Changing a nanobody against a YgiT-type zinc finger protein

The target was a YgiT-type zinc finger protein from Paenibacillus, or possibly one domain of it. Its site combined strands and loops with a neighbouring helical surface.

Target sequence: MSYSVATIGKDSEGLMRKSRAKCECGSSAELQYKAKLGRFGIHKVTVFNVPVYSCNGCGNSFMNGSDAKKFAKRIEDAVKSNLIEINFD

Starting nanobody: QVQLVESGGGLVQSGDSLRLSCTASGRTSGLHGMGWYRQAPGKRRELVADIRINGIADYADSVKGRFTISRDNTKDTVYLQMNSLKPEDTAVYYCNAHAGYGASEYWGKGTQVTVSS

Predicted structure:
């Protein structure tokens, strides 16, 4: 009996994040909470604790759709407030 | 669904120049920028240079004035001109592309640059 992904956390729509996702390269991508550099125009924002699927095979990373929308909005809001470092949540 | 292929790495002497290129293929219309990171043995991967679709470029402080990032007319190929190379520039150089303000990141397999003294 495997430990369910329900204990990892919920996205902005209240859905539980799975601990793994399938990458387009065919390999498994693992959910990690990482700092990521967000970019908007000339502005850069470091975002901490971002839920990111990182592929073990090709190194690419991606986010589920609701997290990606939140990431974009958080960066836009940070730029409007002249912030250069924020938390994802 | 974006593939990145680097070329141009090699072994050179201190003071030499190299030019790296990276070509993106696949679903490239959503990309907001492309750039270069590098990783030396025992160190973290670090940003070297990034160029956005609007032409804005950023550089790490350690390479300013020596490295130049540029993009071809189609914006599917980026170049890193590396002048006045130093032994501390020795690293694997990775092409990077990003979409969704950085939510998605794509990586090439890397190309080795070795600068001997």
């Amino acid at each position: 009996m495997s430990y369910s992904v329900a204990t990892i956390g919920k996205d902005s729509e209240g859905l539980m994040r799975k601990s793994r996702a399938k990458c387009e390269c065919g390999s498994s991508a693992e959910l990690q909470y990482k700092a990521k550099l967000g970019r908007f125009g000339i502005h850069k924002v470091t975002v901490f604790n971002v839920p990111v699927y990182s592929c073990n095979g090709c190194g690419n990373s991606f986010m589920n759709g609701s997290d990606a929308k939140k990431f974009a909005k958080r960066i836009e809001d940070a730029v409007k407030s002249n912030l250069i470092e924020i938390n994802f949540d | 669904q974006v593939q990145l292929v680097e070329s141009g790495g090699g072994l050179v002497q201190s003071g030499d120049s190299l030019r790296l290129s990276c070509t993106a293929s696949g679903r490239t219309s959503g990309l907001h920028g492309m750039g270069w990171y590098r990783q030396a043995p025992g160190k973290r991967r670090e940003l070297v240079a990034d160029i956005r679709i609007n032409g804005i470029a950023d550089y790490a402080d350690s390479v300013k004035g020596r490295f130049t990032i540029s993009r071809d007319n189609t914006k599917d190929t980026v170049y890193l001109q590396m002048n006045s190379l130093k032994p501390e520039d020795t690293a694997v150089y990775y092409c990077n592309a990003h979409a969704g303000y950085g939510a998605s990141e794509y990586w090439g397999k890397g190309t080795q640059v070795t600068v001997s003294s």

Numbering runs sequentially along each chain rather than following an antibody scheme. Every structure, and every gain, loss or tie in binding, was a computational estimate rather than a measurement. Each trial altered the parent sequence, meaning the best binder up to that point.

Trial 1 combined p.Asp58Tyr in the binder's CDR2 loop with p.Ala103Phe in CDR3. Asp58 had formed a salt bridge with the target's Lys44, while Ala103 had rested against its Met63, Ala68 and Phe71. The pair yielded a much looser predicted binder. No reliable pose emerged, so lost charge pairing and crowding by the new rings remained only possible explanations.

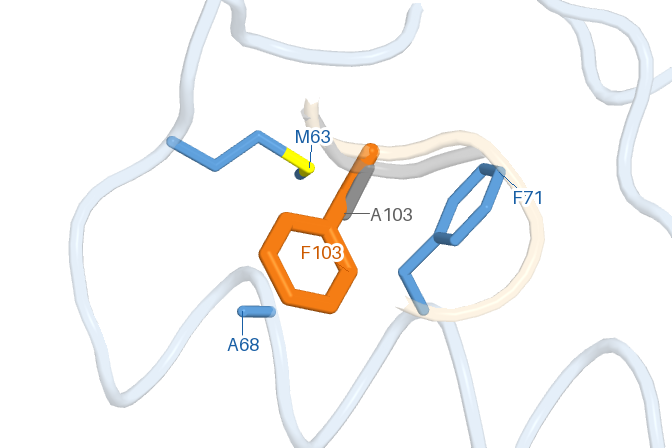
The p.Ala103Phe change near Met63, Ala68 and Phe71, with the old side chain gray, the new one orange and target residues blue. Only one of the repeated predictions is pictured each time, with dashes for its possible hydrogen bonds; the text goes by what most predictions agree on, which may be fewer bonds.

Trial 2 made p.Glu105Asp and p.Tyr106Leu in CDR3. Glu105 had a salt bridge to the target's Lys36 and a backbone hydrogen bond with its Ser61, and Tyr106 lay against its Asn60. This binder roughly matched the parent sequence in predicted binding. Those contacts all survived, and framework Tyr37 gained a hydrogen bond to the target's Arg39. A shorter acid and a nonaromatic neighbour apparently sufficed.

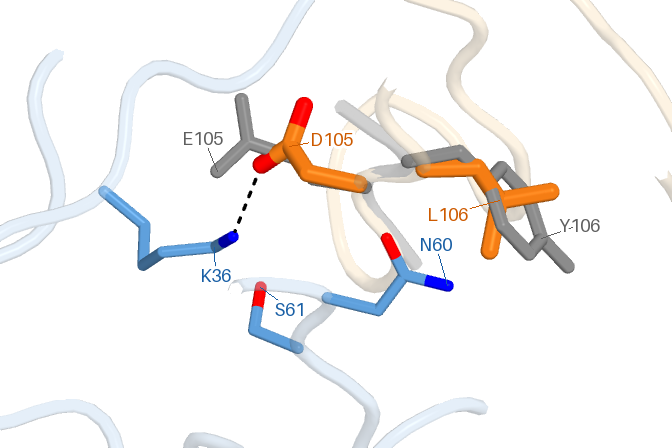
The p.Glu105Asp and p.Tyr106Leu changes beside the target's Lys36, Asn60 and Ser61.

Trial 3 paired p.Asp58Tyr with p.Ala103Gly, replacing the binder's partner for the target's Lys44 and the methyl group touching its Met63, Ala68 and Phe71. Predicted binding went down. The model could not place the binder with confidence. Glycine offers no side chain for packing, but the missing acid could equally have been responsible.

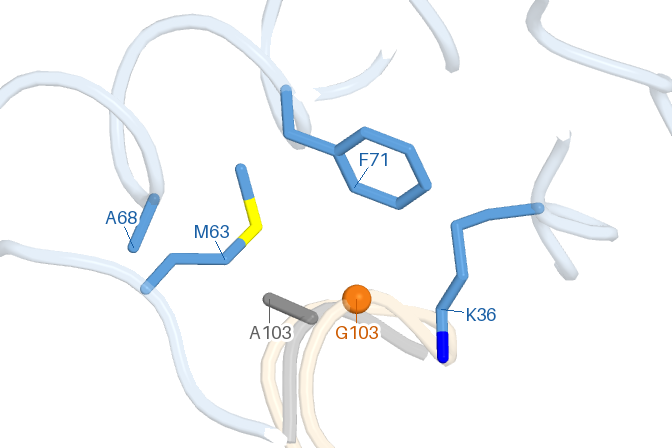
The p.Ala103Gly change with the target's Lys36, Met63, Ala68 and Phe71.

Trial 4 introduced p.Asp58Glu and p.Glu105Ser, at the acids paired with the target's Lys44 and Lys36, respectively. The combination was unfavorable for predicted binding. Glu58 still reached Lys44, but Ser105 kept only the backbone bond to the target's Ser61. The binder's Asp50 also lost its salt bridge to the target's Arg39. Weaker charge pairing was a plausible cause, though the changes were not separated.

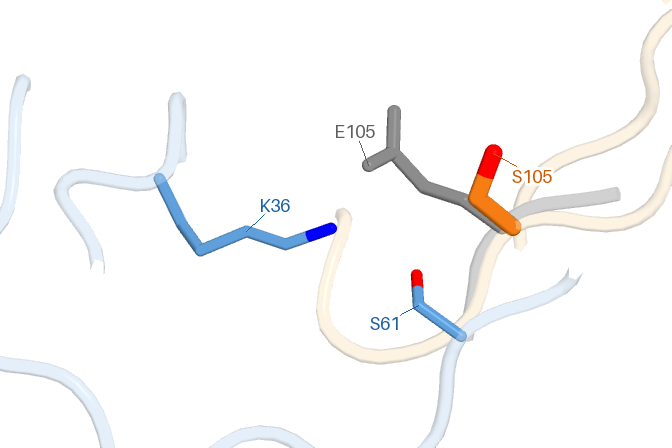
The p.Glu105Ser change near the target's Lys36 and Ser61.

Trial 5 made p.Ser104Ala and p.Glu105Tyr in CDR3. Ser104 had only grazed the target's Ser61 and Phe62, whereas Glu105 had engaged its Lys36 and Ser61. With these changes, modelled affinity slipped. The pose was too uncertain to interpret, although tyrosine could not have supplied a negative charge for Lys36.

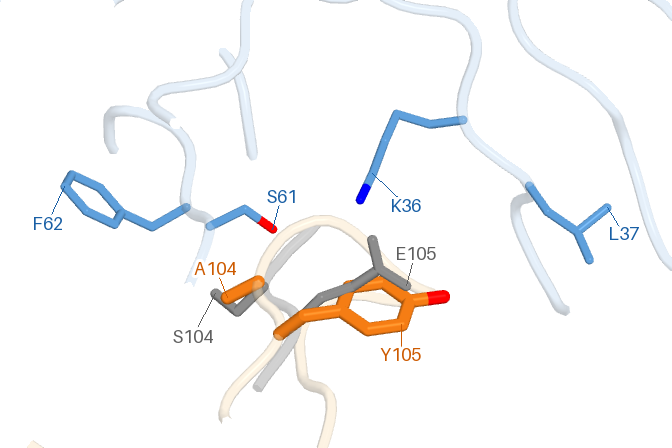
The p.Ser104Ala and p.Glu105Tyr changes with the target's Lys36, Leu37, Ser61 and Phe62.

Trial 6 brought p.Gly33Asn into CDR1 and p.His98Glu into CDR3. Gly33 had no consistent target contact, and His98 had just brushed the target's Arg39. Set against the parent sequence, the variant's predicted binding was superior, and both changes were carried forward. Both new side chains packed against Arg39, as did the binder's His32, and Glu98 formed a salt bridge with it. Surrounding the arginine with polar and acidic partners probably helped, although neither change was tested alone.

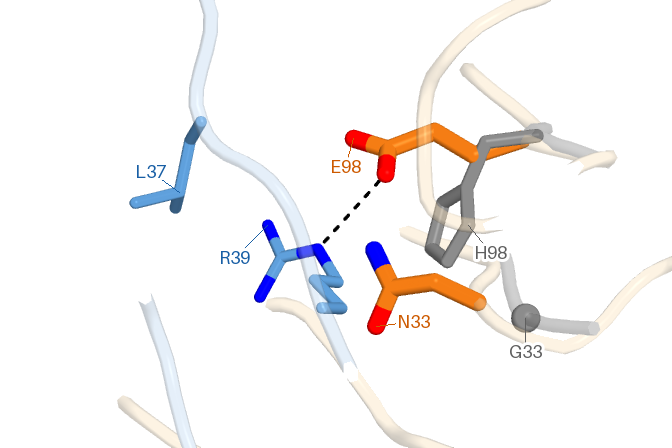
The p.Gly33Asn and p.His98Glu changes beside the target's Leu37 and Arg39.

Trial 7 made p.Ala103Ile alone, where the alanine now touched the target's Met63 and Phe71. This yielded a far looser binder in the prediction. Ile103 packed on the target's Met63 and Ala68 and made a backbone bond with Met63. Meanwhile, the binder's Tyr101 lost its backbone bond to the target's Arg39 and its packing on Phe40. In this version of the loop, the larger side chain seemed to pull CDR3 out of position.

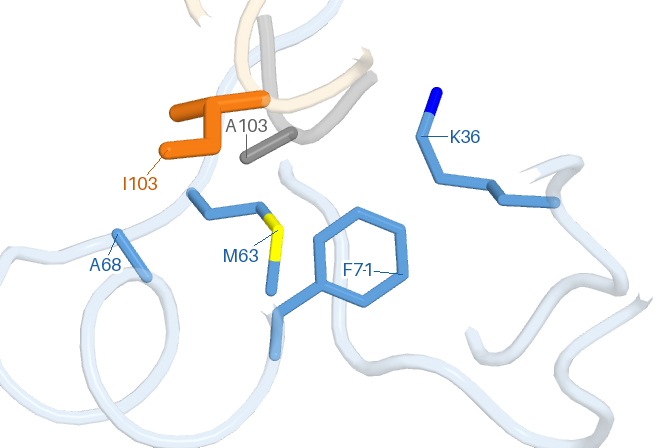
The p.Ala103Ile change among the target's Lys36, Met63, Ala68 and Phe71.

Trial 8 tested p.Gly55Leu at a CDR2 position with no lasting target contact. The resulting binder was predicted to perform about as well as the parent sequence. Leucine found no partner either, which probably explained the indifference.

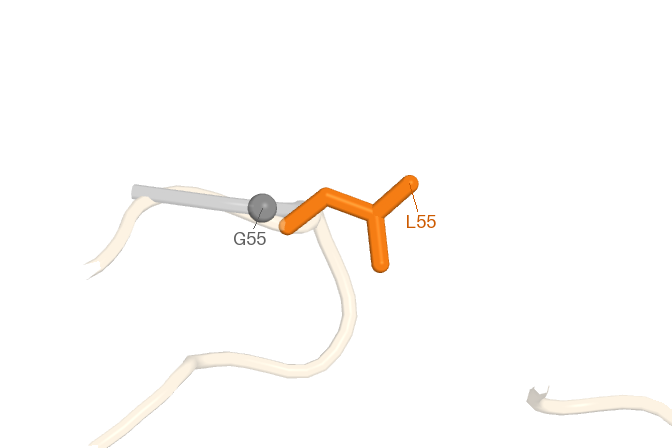
The p.Gly55Leu change, with no target residue close enough to draw.

Trial 9 made p.Gly102Glu in CDR3, where the glycine's backbone had hydrogen-bonded to the target's Lys36. Computed binding fell sharply. Glu102 instead made a backbone bond with the target's Met63, and the binder's Tyr101 again lost its backbone bond to Arg39. New CDR2 contacts did not compensate. The loop may have needed glycine's small size or flexibility to sit as before.

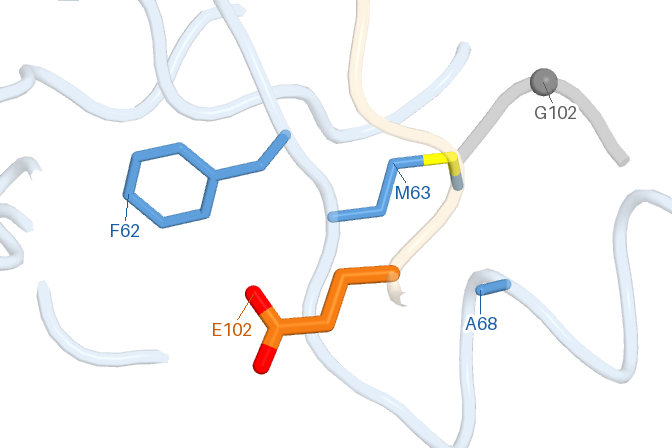
The p.Gly102Glu change near the target's Phe62, Met63 and Ala68, with the old binder overlaid on the new pose.

Trial 10 tested p.Tyr101Gln. This CDR3 tyrosine had a backbone bond with the target's Arg39 and packed against its Arg39, Phe40, Phe71 and Ala72. The change was about neutral for predicted binding. Glutamine gave up both phenylalanine contacts but retained the rest, suggesting that the backbone bond mattered more than the ring.

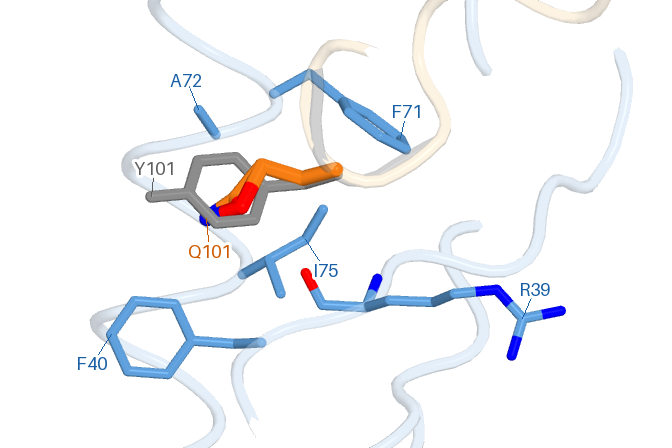
The p.Tyr101Gln change with the target's Arg39, Phe40, Phe71, Ala72 and Ile75.

Trial 11 made p.Glu105Leu, replacing the acid that held the target's Lys36 and bonded through its backbone to Ser61. Expected affinity dropped. The backbone bond remained, but the salt bridge disappeared. Together with the aspartate, serine and tyrosine variants, this single change pointed to a preference for negative charge here.

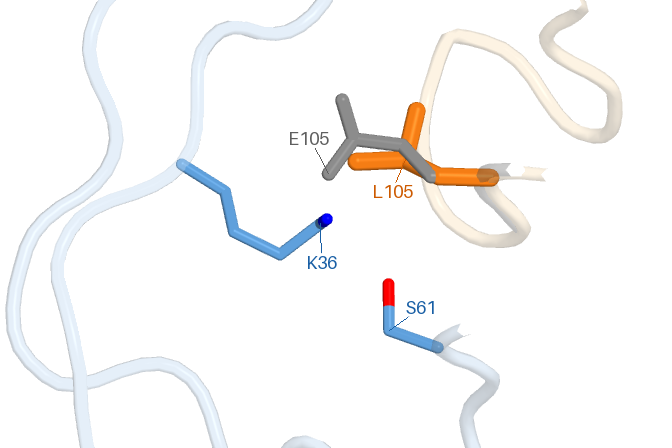
The p.Glu105Leu change beside the target's Lys36 and Ser61.

Trial 12 combined p.Tyr101Ile and p.Ser104Ala. Tyr101 had bonded to the target's Arg39 and packed there and on Phe40, Phe71 and Ala72, while Ser104 had skimmed its Ser61 and Phe62. Compared with the parent sequence, predicted binding was markedly inferior. Ala104 touched as lightly as serine had, but Ile101 kept only the Ala72 contact, and the binder's Gly102 lost its bond to the target's Lys36. Isoleucine branches close to the backbone and may have distorted the loop where glutamine had not, though the alanine could have contributed.

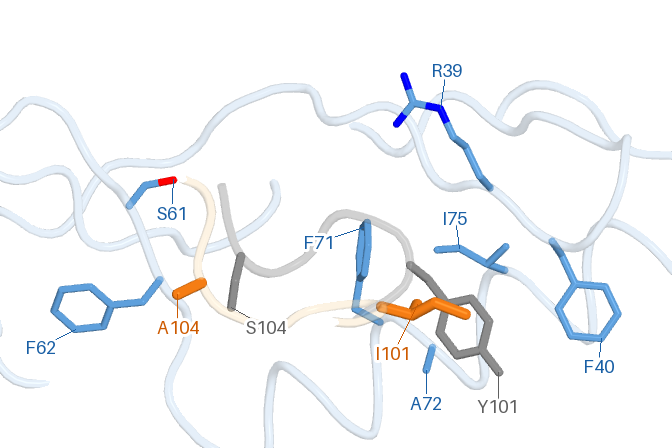
The p.Tyr101Ile and p.Ser104Ala changes near the target's Arg39, Phe40, Ser61, Phe62, Phe71 and Ala72.

Trial 13 joined p.Gly100Pro with p.Ala103Ile in CDR3. Gly100 had lightly touched the target's Phe71, and Ala103 had packed on its Met63 and Phe71. Together they yielded a tighter predicted binder, which became the parent sequence. Pro100 made no stable contact, but Ile103 now packed on the target's Ala68 and Phe71. The binder's Tyr101 reached the target's Ile75, and its Arg52 engaged Gly41 and Ile42. Because isoleucine alone had fared poorly, proline presumably restrained the loop in a shape that accommodated it.

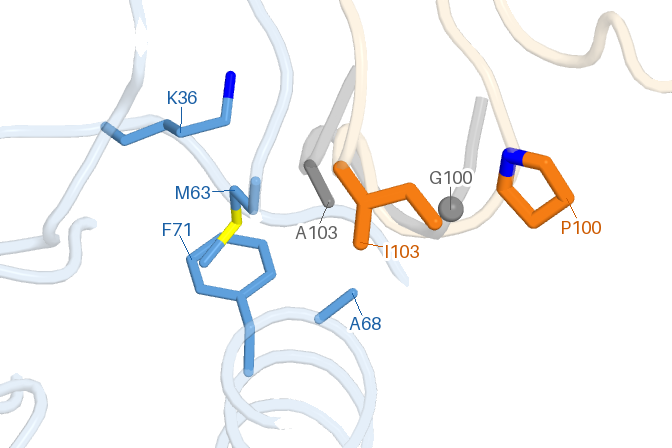
The p.Gly100Pro and p.Ala103Ile changes with the target's Lys36, Met63, Ala68 and Phe71.

Trial 14 made p.Ile56Glu in CDR2 and p.Ser104Thr in CDR3. Ile56 had grazed the target's Ile42, and Ser104 had leaned on its Phe62. This binder was roughly level with the parent sequence in modelled binding. Both replacements touched the target only lightly, and the binder's Arg52 lost its Gly41 and Ile42 contacts, suggesting that this edge of the interface was forgiving.

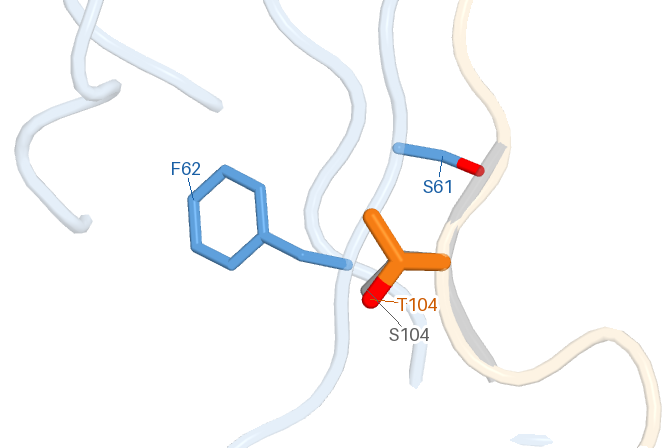
The p.Ser104Thr change beside the target's Ser61 and Phe62.

Trial 15 tested p.Ala99Thr, at a CDR3 residue without a persistent target contact. Predicted binding went up, and the change was kept. Thr99 made no steady contact itself, but the binder's Arg27 gained a salt bridge to the target's Glu24, and its Ile103 gained a backbone hydrogen bond to Lys36. The effect was probably indirect, perhaps through loop shape.

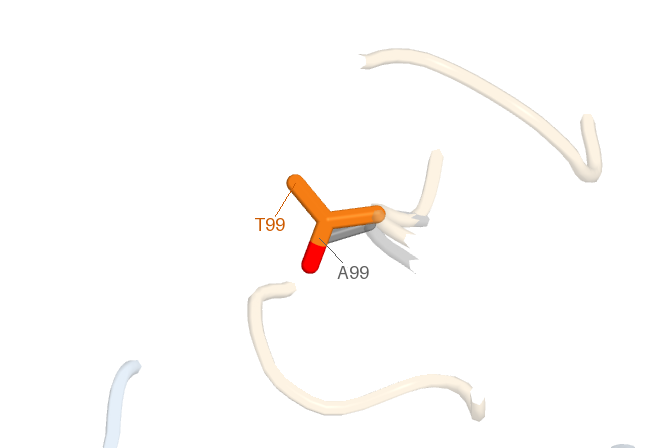
The p.Ala99Thr change, with no target residue near enough to show.

Trial 16 made p.Ser104Thr alone, where serine had brushed the target's Ser61 and Phe62. The change was essentially neutral for computed binding. Threonine touched the same residues just as lightly, so its extra methyl group apparently added little.

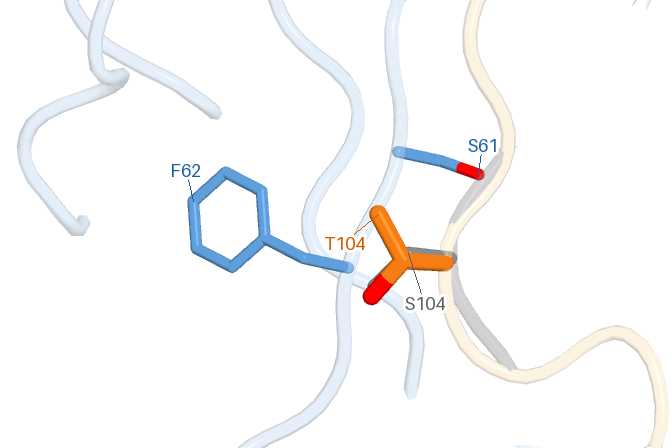
The p.Ser104Thr change with the target's Ser61 and Phe62.

Trial 17 combined p.Leu31Ile in CDR1 with p.Ala57Thr in CDR2, neither position having a regular target contact. Predicted affinity was about preserved. Neither new residue engaged the target, and the loss of a hydrogen bond from the binder's Arg52 to the target's Ile42 backbone appeared to cost little.

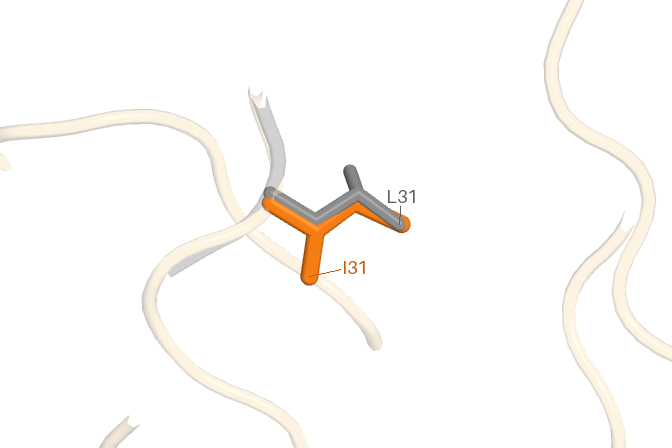
The p.Leu31Ile change, with no target residue within drawing range.

Trial 18 paired p.Ile53Lys in CDR2 with p.Ser104Thr. Ile53 had no steady target partner, and Ser104 had skimmed the target's Ser61 and Phe62. The variant's predicted binding was practically indistinguishable from that of the parent sequence. Lys53 found no partner and Thr104 remained marginal. The salt bridge from the binder's Arg27 to the target's Glu24 vanished, suggesting that it alone had not explained the gain from Thr99.

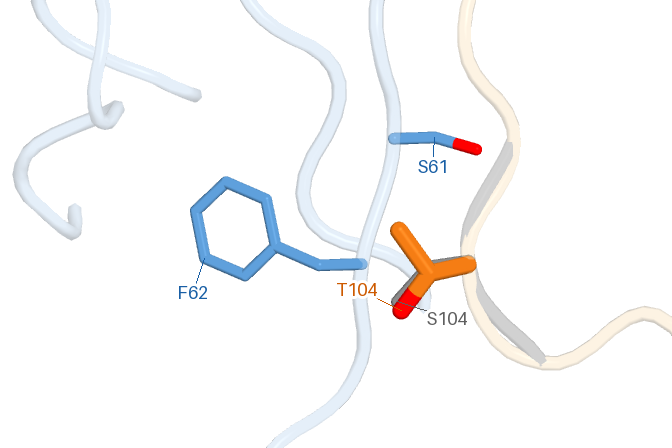
The p.Ser104Thr change near the target's Ser61 and Phe62.

The best design came from trial 15 and carried p.Gly33Asn, p.His98Glu, p.Ala99Thr, p.Gly100Pro and p.Ala103Ile. It was predicted to bind far better than the starting nanobody, with a confidently modelled interface.

Final nanobody: QVQLVESGGGLVQSGDSLRLSCTASGRTSGLHNMGWYRQAPGKRRELVADIRINGIADYADSVKGRFTISRDNTKDTVYLQMNSLKPEDTAVYYCNAETPYGISEYWGKGTQVTVSS

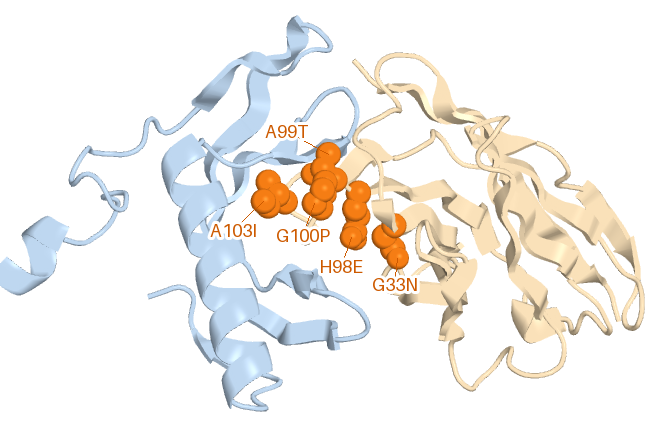
The whole final complex, with the target pale blue, the binder pale orange and side chains that differ from the start as orange spheres.

For this target, the predictions favored acids facing its basic residues: binder Glu98 and Asp50 at Arg39, with Asn33 packed alongside, and glutamate or aspartate at 105 for Lys36. Asp58 paired with the target's Lys44, although its contribution was never isolated. They also favored a CDR3 whose backbone bonded to the target's Arg39, Lys36 and Ser61, with tyrosine or glutamine at 101, glycine at 102 and threonine at 99. Hydrophobic Ile103 suited the target's helical Ala68 and Phe71, but only in the company of Pro100. Binder positions 31, 53, 55 to 57, 104 and 106 tolerated substitutions without a predicted gain. The predictions argued against removing the charge at 105, placing glutamate at 102, or adding branched bulk to CDR3 that cost Tyr101's position its backbone bond to the target's Arg39.